# Side-chain recognition between a minibinder and a bacterial heme-binding protein

The target was a bacterial heme-binding protein. The site on its surface combined a helix rich in leucine and valine with neighbouring helices and loops bearing both nonpolar and charged groups.

Target sequence: MTVPALTRNNPKLTLEGAQLILAAAQARAAEIKVPMDIAVVDDGGHLLAFARMDGAKLSSVEIAIRKAHCAAIRRLPSGPSRSGDEVNVLLSLGLSVASRGRQIPLRGGVPLQVDGVCVGAIGVSNGTEDQDVDVAQAGARALERV

Starting minibinder, 69 residues in three helices: SELEEKIEEAIKDYKKFIKKVKKMEKDYKKNGAYESENEMLFDMYQLVLDLEEKHDDVIDEVDFLELIN

A model of the two together, with the target as the first chain:
Amino acid sequence: MTVPALTRNNPKLTLEGAQLILAAAQARAAEIKVPMDIAVVDDGGHLLAFARMDGAKLSSVEIAIRKAHCAAIRRLPSGPSRSGDEVNVLLSLGLSVASRGRQIPLRGGVPLQVDGVCVGAIGVSNGTEDQDVDVAQAGARALERV
Amino acid sequence: SELEEKIEEAIKDYKKFIKKVKKMEKDYKKNGAYESENEMLFDMYQLVLDLEEKHDDVIDEVDFLELIN
């Protein structure tokens, strides 16, 4: 008989790795001249590193963290559910209600992957939707250079 | 019972929330409210957080996804 697999090895994002991702996102935010709130979380959605750049809104601090959490637990970018090209508003908010706010219908959270395995996520807020995503993707790309 | 009353109050508030969100979306699409879709969604998300705070005791007892169908 075969022995069932009771556990498996999962890579874990280190603090040093989270700090490198954060620095890459900060550099991109500085380059486009938009101060950001930036959060990096592990694959369980727990905070590893955070920065509020000078000039970024206090109200965006929690939003950045929640975008990161959302992306980590979904293994997919944060954002609304869509029916075709349109936002499905009631479903998007229903998922937020059902998850006690853990699923957020705002873009700017991006999962962090190493060899197809999600090791965490980054969340960015305070810019436009596209600026938040741009900065988050710049942070995520730091893993590709390692 | 007291639990049943709390659940009924939460359902009532969730139905009001659904009405409000539908109006907000209509105002965005037809009346020029909000500078962007993201601004509208941010405000709607804040309403979700308000519902959670008010009804934390019974939020798991209400199937919101059935209410929107």
């Amino acid at each position: 008989m075969t022995v069932p697999a009771l556990t498996r090895n999962n890579p874990k994002l280190t603090l040093e790795g989270a700090q490198l991702i954060l620095a890459a996102a900060q550099a991109r935010a500085a380059e486009i001249k938009v101060p950001m709130d930036i959060a990096v979380v592990d694959d369980g959605g727990h905070l590893l590193a955070f920065a509020r750049m000078d000039g970024a809104k206090l109200s965006s601090v929690e939003i950045a963290i929640r975008k990161a959490h959302c992306a980590a637990i979904r293994r997919l970018p944060s954002g609304p559910s869509r029916s075709g090209d349109e936002v499905n508003v009631l479903l998007s908010l229903g998922l937020s209600v059902a998850s006690r706010g853990r699923q957020i219908p705002l873009r700017g959270g991006v999962p962090l992957q190493v060899d197809g395995v999600c090791v965490g996520a980054i969340g960015v807020s305070n810019g436009t939707e596209d600026q938040d995503v741009d900065v988050a993707q710049a942070g995520a790309r730091a893993l590709e250079r390692v | 019972s007291e639990l049943e009353e709390k659940i009924e109050e939460a359902i009532k508030d969730y139905k009001k929330f659904i009405k409000k969100v539908k109006k907000m979306e209509k105002d965005y699409k037809k009346n020029g409210a909000y500078e962007s879709e993201n601004e509208m969604l941010f405000d709607m998300y804040q309403l979700v957080l308000d519902l959670e705070e008010k009804h934390d005791d019974v939020i798991d007892e209400v199937d919101f996804l059935e209410l929107i169908n």

All structures and effects on binding described here were computed, not measured.

In the starting model, all three binder helices met the target stretch from Val89 to Val97. On helix 2, binder Phe42 touched target Ile63 and Leu106, while binder Tyr45 hydrogen-bonded to target Arg66 and the Gly101 backbone. Each variant made replacements in the parent, the best binder so far, and was compared with it.

## 1. Phe42His and Glu52Lys

Phe42His with Glu52Lys left predicted affinity about the same, and the parent was kept. On helix 2, histidine held phenylalanine's contact with target Leu106 but lost Ile63. Lysine lay against target Arg100 as glutamate had, suggesting that a negative charge was not essential there.

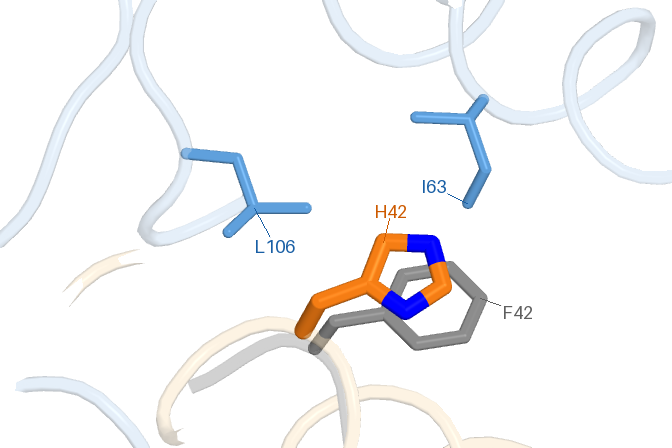
Phe42His beside target Ile63 and Leu106, with the old side chain gray, the new one orange and target residues blue. Each close-up shows one of several predicted models, with close polar atoms joined by dashes; the text counts only contacts that most of the models share.

## 2. Phe64Trp

With Phe64Trp, computed binding was essentially unchanged, so the parent stood. The larger ring on helix 3 still covered target Gly94 and Val97 and also reached Leu90. Binder Leu65 lost its contact with target Gly94, so the added bulk may simply have redistributed the packing.

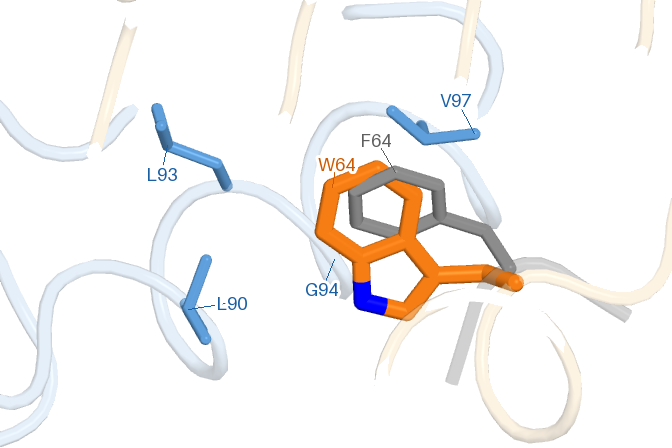
Phe64Trp with target Leu90, Leu93, Gly94 and Val97.

## 3. Ile68Thr

Ile68Thr underperformed the parent in silico and was dropped. Isoleucine on helix 3 had rested against target Leu90, whereas the smaller, more polar threonine found no lasting partner. The salt bridge from binder Asp60 to target Arg100 also disappeared. Losing a nonpolar contact near the chain's end may have loosened this part of the interface.

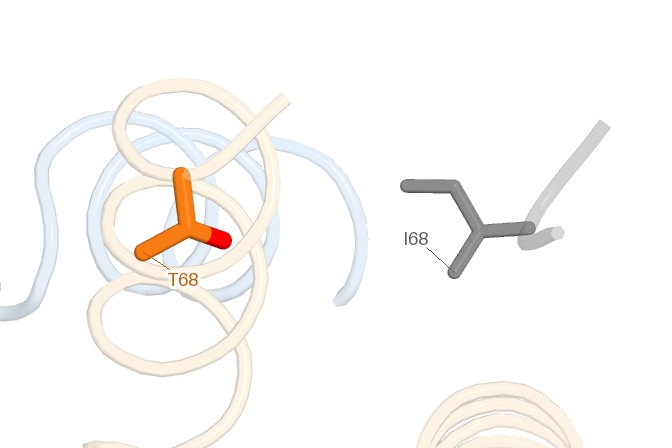
Ile68Thr, with the old binder laid onto the new pose and no target residue near enough to draw.

## 4. Val21Tyr and Lys29His

After Val21Tyr and Lys29His, predicted affinity fell sharply, and neither was kept. On the parent's helix 1, valine had touched target Leu93 and lysine had paired with target Glu86. The variant could not be placed reliably on the target. Crowding by tyrosine and loss of the salt bridge were both plausible causes.

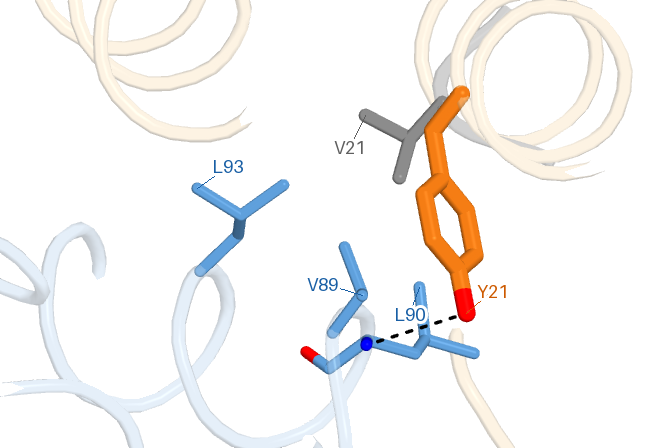
Val21Tyr with target Val89, Leu90 and Leu93.

## 5. Tyr14Phe and Leu49Lys

Tyr14Phe with Leu49Lys roughly matched the parent in silico and was not adopted. Phenylalanine on helix 1 preserved the contact with target Val97, which apparently needed no hydroxyl. On helix 2, leucine had only grazed target Arg66 and Gly101, and lysine remained similarly peripheral beside target Glu62 and Arg66.

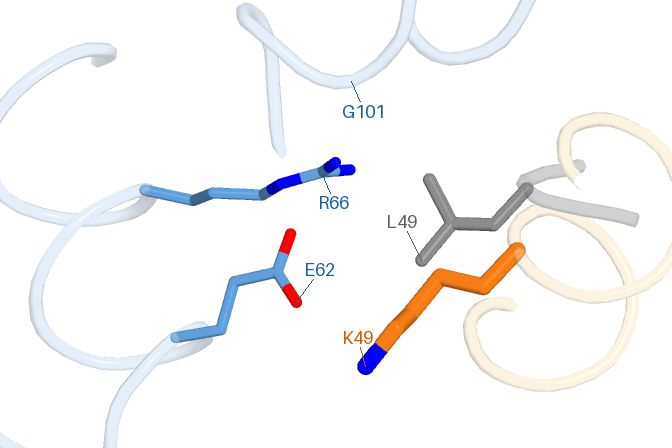
Leu49Lys with target Glu62, Arg66 and Gly101.

## 6. Val21Arg and Tyr45Leu

Val21Arg and Tyr45Leu sent computed binding steeply down and were discarded. No dependable arrangement of the complex emerged. Leucine could not supply tyrosine's hydrogen bonds and was unlikely to match its reach across target Ser96, Ile104 and Pro105. Arginine put bulk and charge where valine had met target Leu93. Either replacement could have been responsible.

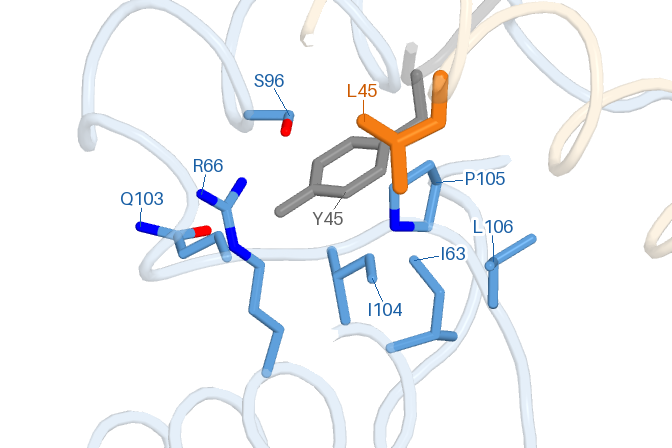
Tyr45Leu with target Ile63, Arg66, Ser96, Ile104 and Pro105.

## 7. Glu25Lys and Leu65Met

For Glu25Lys with Leu65Met, predicted affinity held level, and the parent remained. Lysine on helix 1 kept the contact with target Val89, adding a salt bridge to Glu86 and a hydrogen bond to the Val87 backbone. Methionine, like leucine, touched target Gly94. The new polar bonds may have done little more than replace interactions with water.

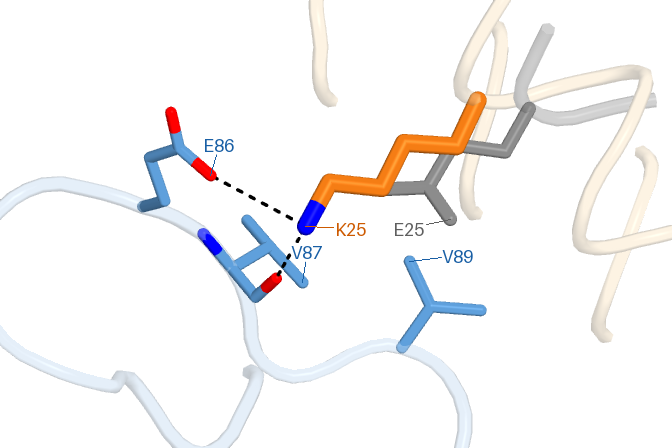
Glu25Lys with target Glu86, Val87 and Val89.

## 8. Tyr14Phe and Asn38His

With Tyr14Phe and Asn38His, predicted affinity rose sharply, and this variant became the parent. Asparagine on helix 2 had scarcely reached target Leu106 and Glu129, but the histidine ring settled against both. Phenylalanine lost steady contact with target Val97, and binder Glu52 gained a salt bridge to target Arg66. Because Tyr14Phe had also appeared in the neutral variant 5, histidine seemed the likelier contributor, although it was never tested alone.

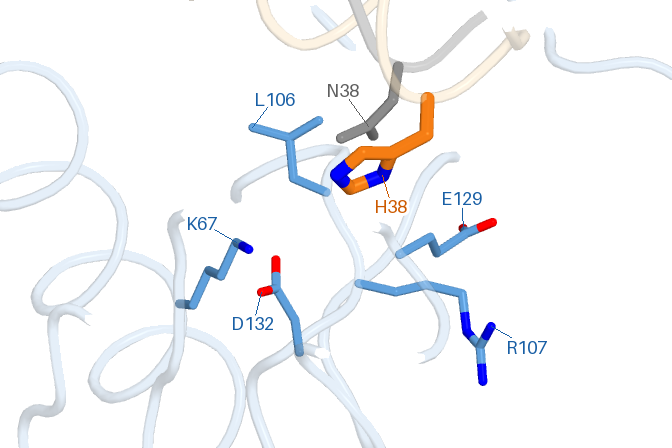
Asn38His with target Lys67, Leu106, Arg107, Glu129 and Asp132.

## 9. His38Gln and Phe42Glu

Under His38Gln and Phe42Glu, computed binding went down, and both were set aside. Glutamine retained the contacts with target Leu106 and Glu129 and hydrogen-bonded to the Arg107 backbone. Glutamate still touched target Leu106 but lost Ile63. A carboxylate probably suited that nonpolar patch poorly, though removing the histidine ring may also have mattered.

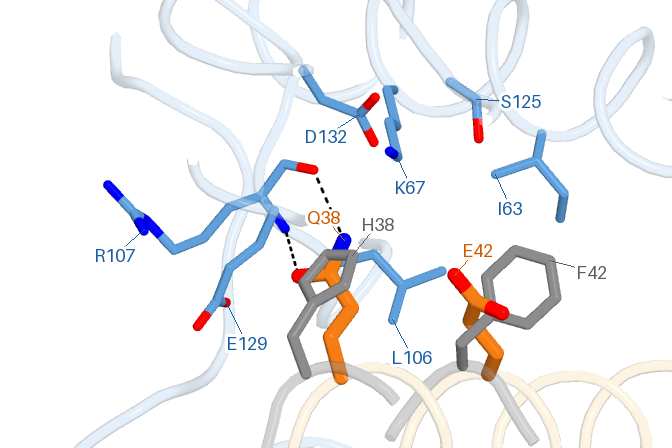
His38Gln and Phe42Glu with target Ile63, Leu106, Arg107 and Glu129.

## 10. Glu52Val

Glu52Val outperformed the parent in silico and was carried forward. It exchanged a salt bridge with target Arg66 for packing against Arg100, while binder Tyr45 regained its hydrogen bond to the target Gly101 backbone. Salt bridges to target Glu86 and Arg82 were lost elsewhere. Arginine has a hydrocarbon stem beneath its charged tip, and a compact nonpolar neighbour plausibly suited that surface.

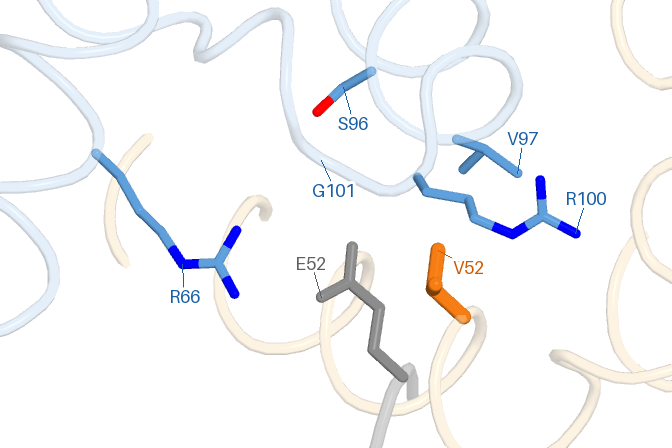
Glu52Val with target Arg66, Ser96, Val97, Arg100 and Gly101.

## 11. His38Gln and Val52Glu

When His38Gln was combined with Val52Glu, predicted affinity fell steeply, leaving the parent in place. Glutamine again added a hydrogen bond to the target Arg107 backbone, and glutamate lay against Arg100 without forming a salt bridge. Binder Phe17 and Leu51 both lost contact with target Val97. Salt bridges to target Glu86 and Arg82 returned, but apparently could not offset the lost nonpolar packing.

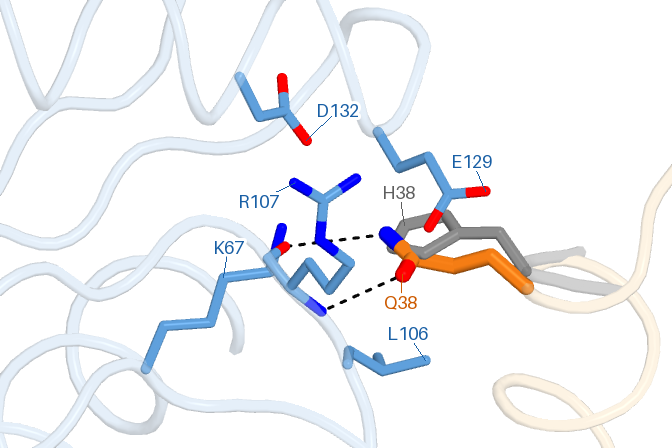
His38Gln with target Lys67, Leu106, Arg107, Glu129 and Asp132.

## 12. Met44Tyr and Leu51Thr

Met44Tyr with Leu51Thr underperformed in silico by a wide margin and was rejected. Flexible methionine had spanned target Val89 and Leu93, whereas the rigid tyrosine ring met only Leu93. Threonine gave up leucine's contact with target Val97. Despite new contacts nearby, helix 2 probably fitted the nonpolar surface less well, through either replacement or both.

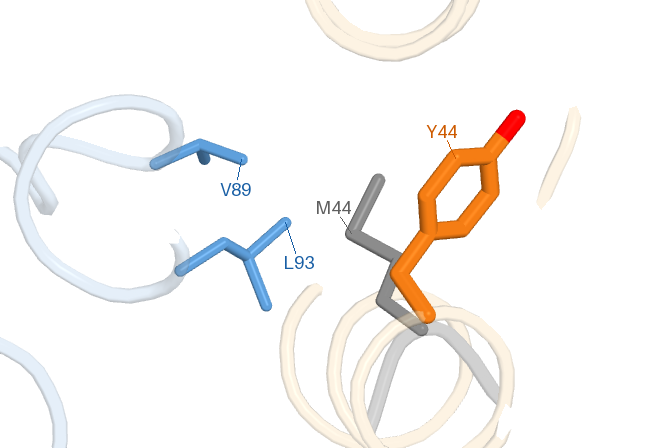
Met44Tyr with target Val89 and Leu93.

## 13. Val52Trp and Ile68Val

Following Val52Trp and Ile68Val, computed binding went far down, and the parent was retained. Tryptophan still met target Arg100, and the new valine touched target Leu90, which isoleucine by then only brushed. Binder Leu51 and Leu65 lost target Val97 and Leu95, respectively. The large indole may have disturbed nearby packing, but the contacts did not clearly explain so large a drop.

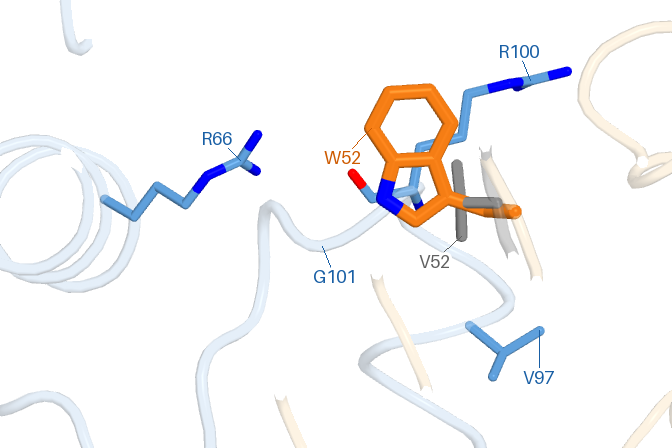
Val52Trp with target Arg66, Val97, Arg100 and Gly101.

## 14. Phe42Leu and Leu51Phe

Phe42Leu together with Leu51Phe raised predicted affinity, and both entered the parent. Leucine kept the contacts with target Ile63 and Leu106, and phenylalanine kept the one with target Val97. The unchanged partners offered no explanation for the gain. A closer match of shapes was possible at either position.

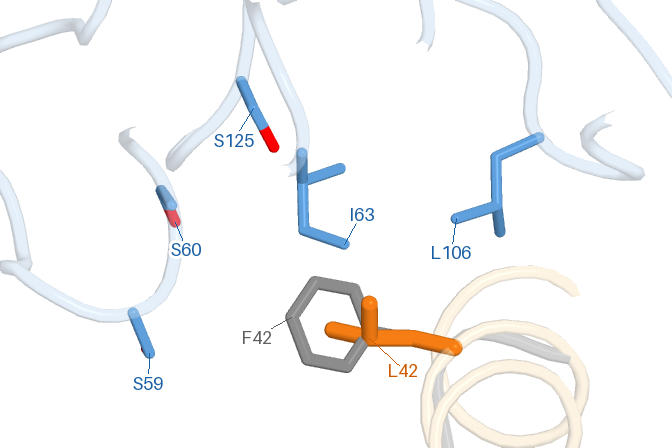
Phe42Leu with target Ser59, Ser60, Ile63, Leu106 and Ser125.

## 15. Leu49Ile and Ile59Phe

The pair Leu49Ile and Ile59Phe underperformed in silico and went no further. Isoleucine pressed against target Arg66, which leucine had hardly reached, and phenylalanine in the binder loop added target Val97 to the existing Arg100 contact. However, binder Asp56 lost its backbone hydrogen bond to target Arg100, and binder Tyr45 and Val48 lost target Leu106 and Leu93, respectively. The new contacts may have displaced more useful ones.

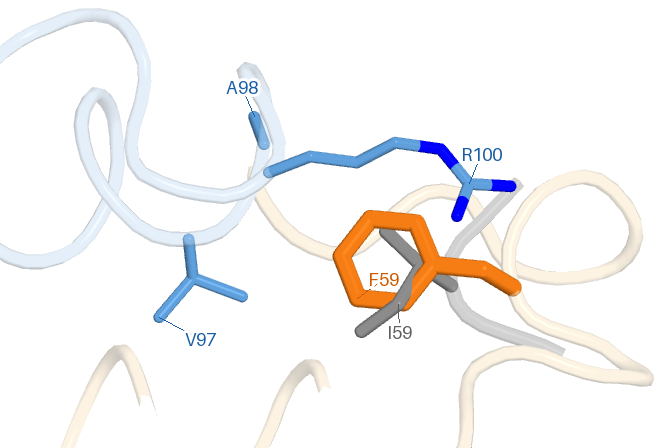
Ile59Phe with target Val97, Ala98 and Arg100.

## 16. His38Gln and Val52Glu

His38Gln and Val52Glu, repeated in the newer parent, lowered computed binding and were not retained. Glutamine hydrogen-bonded to the target backbone at Gly127 and Glu129 but left Leu106. Glutamate this time formed a salt bridge with target Arg100. As in variant 11, added polar bonds seemed a poor substitute for the fit of histidine and valine.

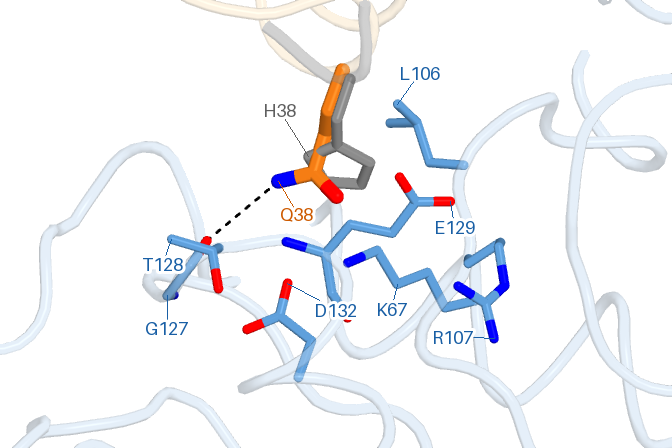
His38Gln with target Leu106, Arg107, Gly127, Thr128 and Glu129.

## 17. Leu42Met

Leu42Met made no appreciable difference to predicted affinity, so leucine stayed. Methionine maintained the contact with target Leu106 and lost Ile63. Together with variant 1, this suggested that the position could give up target Ile63 at little cost.

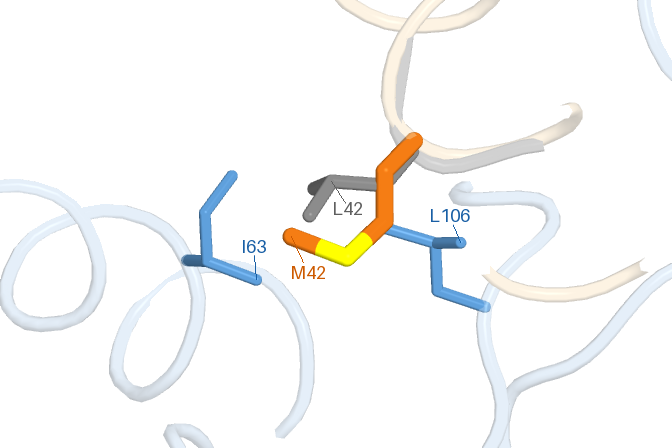
Leu42Met with target Ile63 and Leu106.

## 18. Asp56Pro

Asp56Pro performed about as well as the parent in silico and was not taken up. Proline removed this loop position's salt bridge to target Arg100 but preserved the backbone hydrogen bond. The charge pair therefore appeared dispensable, possibly because binder Asp60 also paired with that arginine.

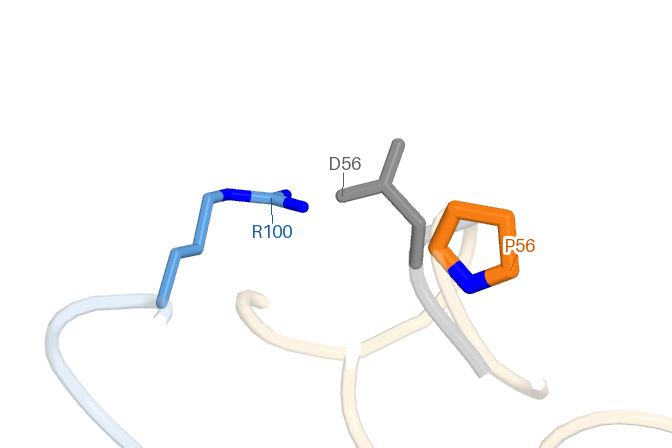
Asp56Pro with target Arg100.

## 19. His38Trp and Phe51Gln

With His38Trp and Phe51Gln, predicted affinity fell, and the parent stood. Tryptophan kept target Glu129 but traded Leu106 for Thr128. Polar glutamine failed to hold target Val97, which also lost its contact with binder Phe14. Reduced coverage of either nonpolar target residue could have accounted for the decline.

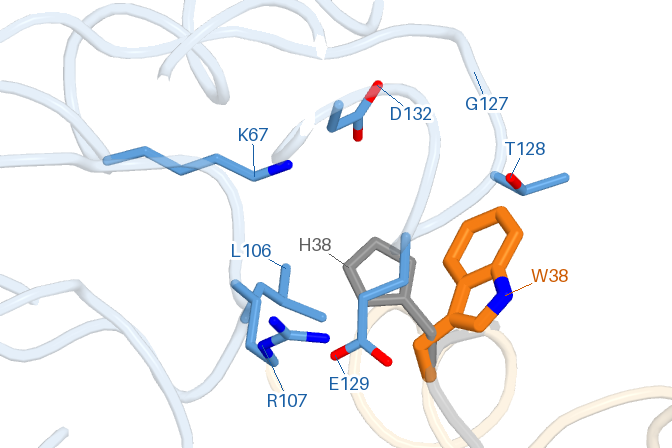
His38Trp with target Leu106, Arg107, Gly127, Thr128 and Glu129.

## The final design and the preferences of the site

Variant 14 was the best design overall. It carried Tyr14Phe, Asn38His, Phe42Leu, Leu51Phe and Glu52Val, far outperformed the starting binder in silico, and had a confidently modelled interface.

Final sequence: SELEEKIEEAIKDFKKFIKKVKKMEKDYKKNGAYESEHEMLLDMYQLVLDFVEKHDDVIDEVDFLELIN

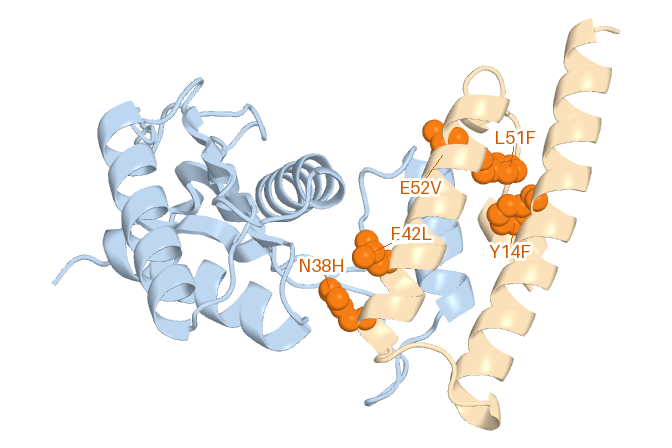
The whole final complex, with the target pale blue, the binder pale orange and side chains that differ from the start as orange spheres.

The predictions favored close nonpolar coverage of target Val89, Leu90, Leu93 and Val97. Binder Met44, Val48 and Phe51 supplied it from helix 2, supported by Phe14, Phe17, Ile18 and Val21 on helix 1 and Phe64 on helix 3. Binder Tyr45 combined broad aromatic packing with hydrogen bonds to target Arg66 and the Gly101 backbone, although its contribution was never isolated.

Along helix 2, the favored designs had histidine at position 38 against target Leu106 and Glu129, an uncharged side chain such as leucine or methionine at 42, and a large hydrophobic one at 51. Compact valine at 52, beside target Arg100, gave the only predicted gain traced to a single replacement.

The predictions disfavored threonine in place of binder Ile68. With less certainty, because the replacements came in pairs, they also disfavored bulky residues at binder positions 21 and 52, glutamine or tryptophan at 38, a carboxylate at 42, tyrosine at 44 and polar residues at 51. Extra salt bridges and hydrogen bonds did not reliably raise predicted affinity, and the modelled site generally favored side chains that preserved its nonpolar packing.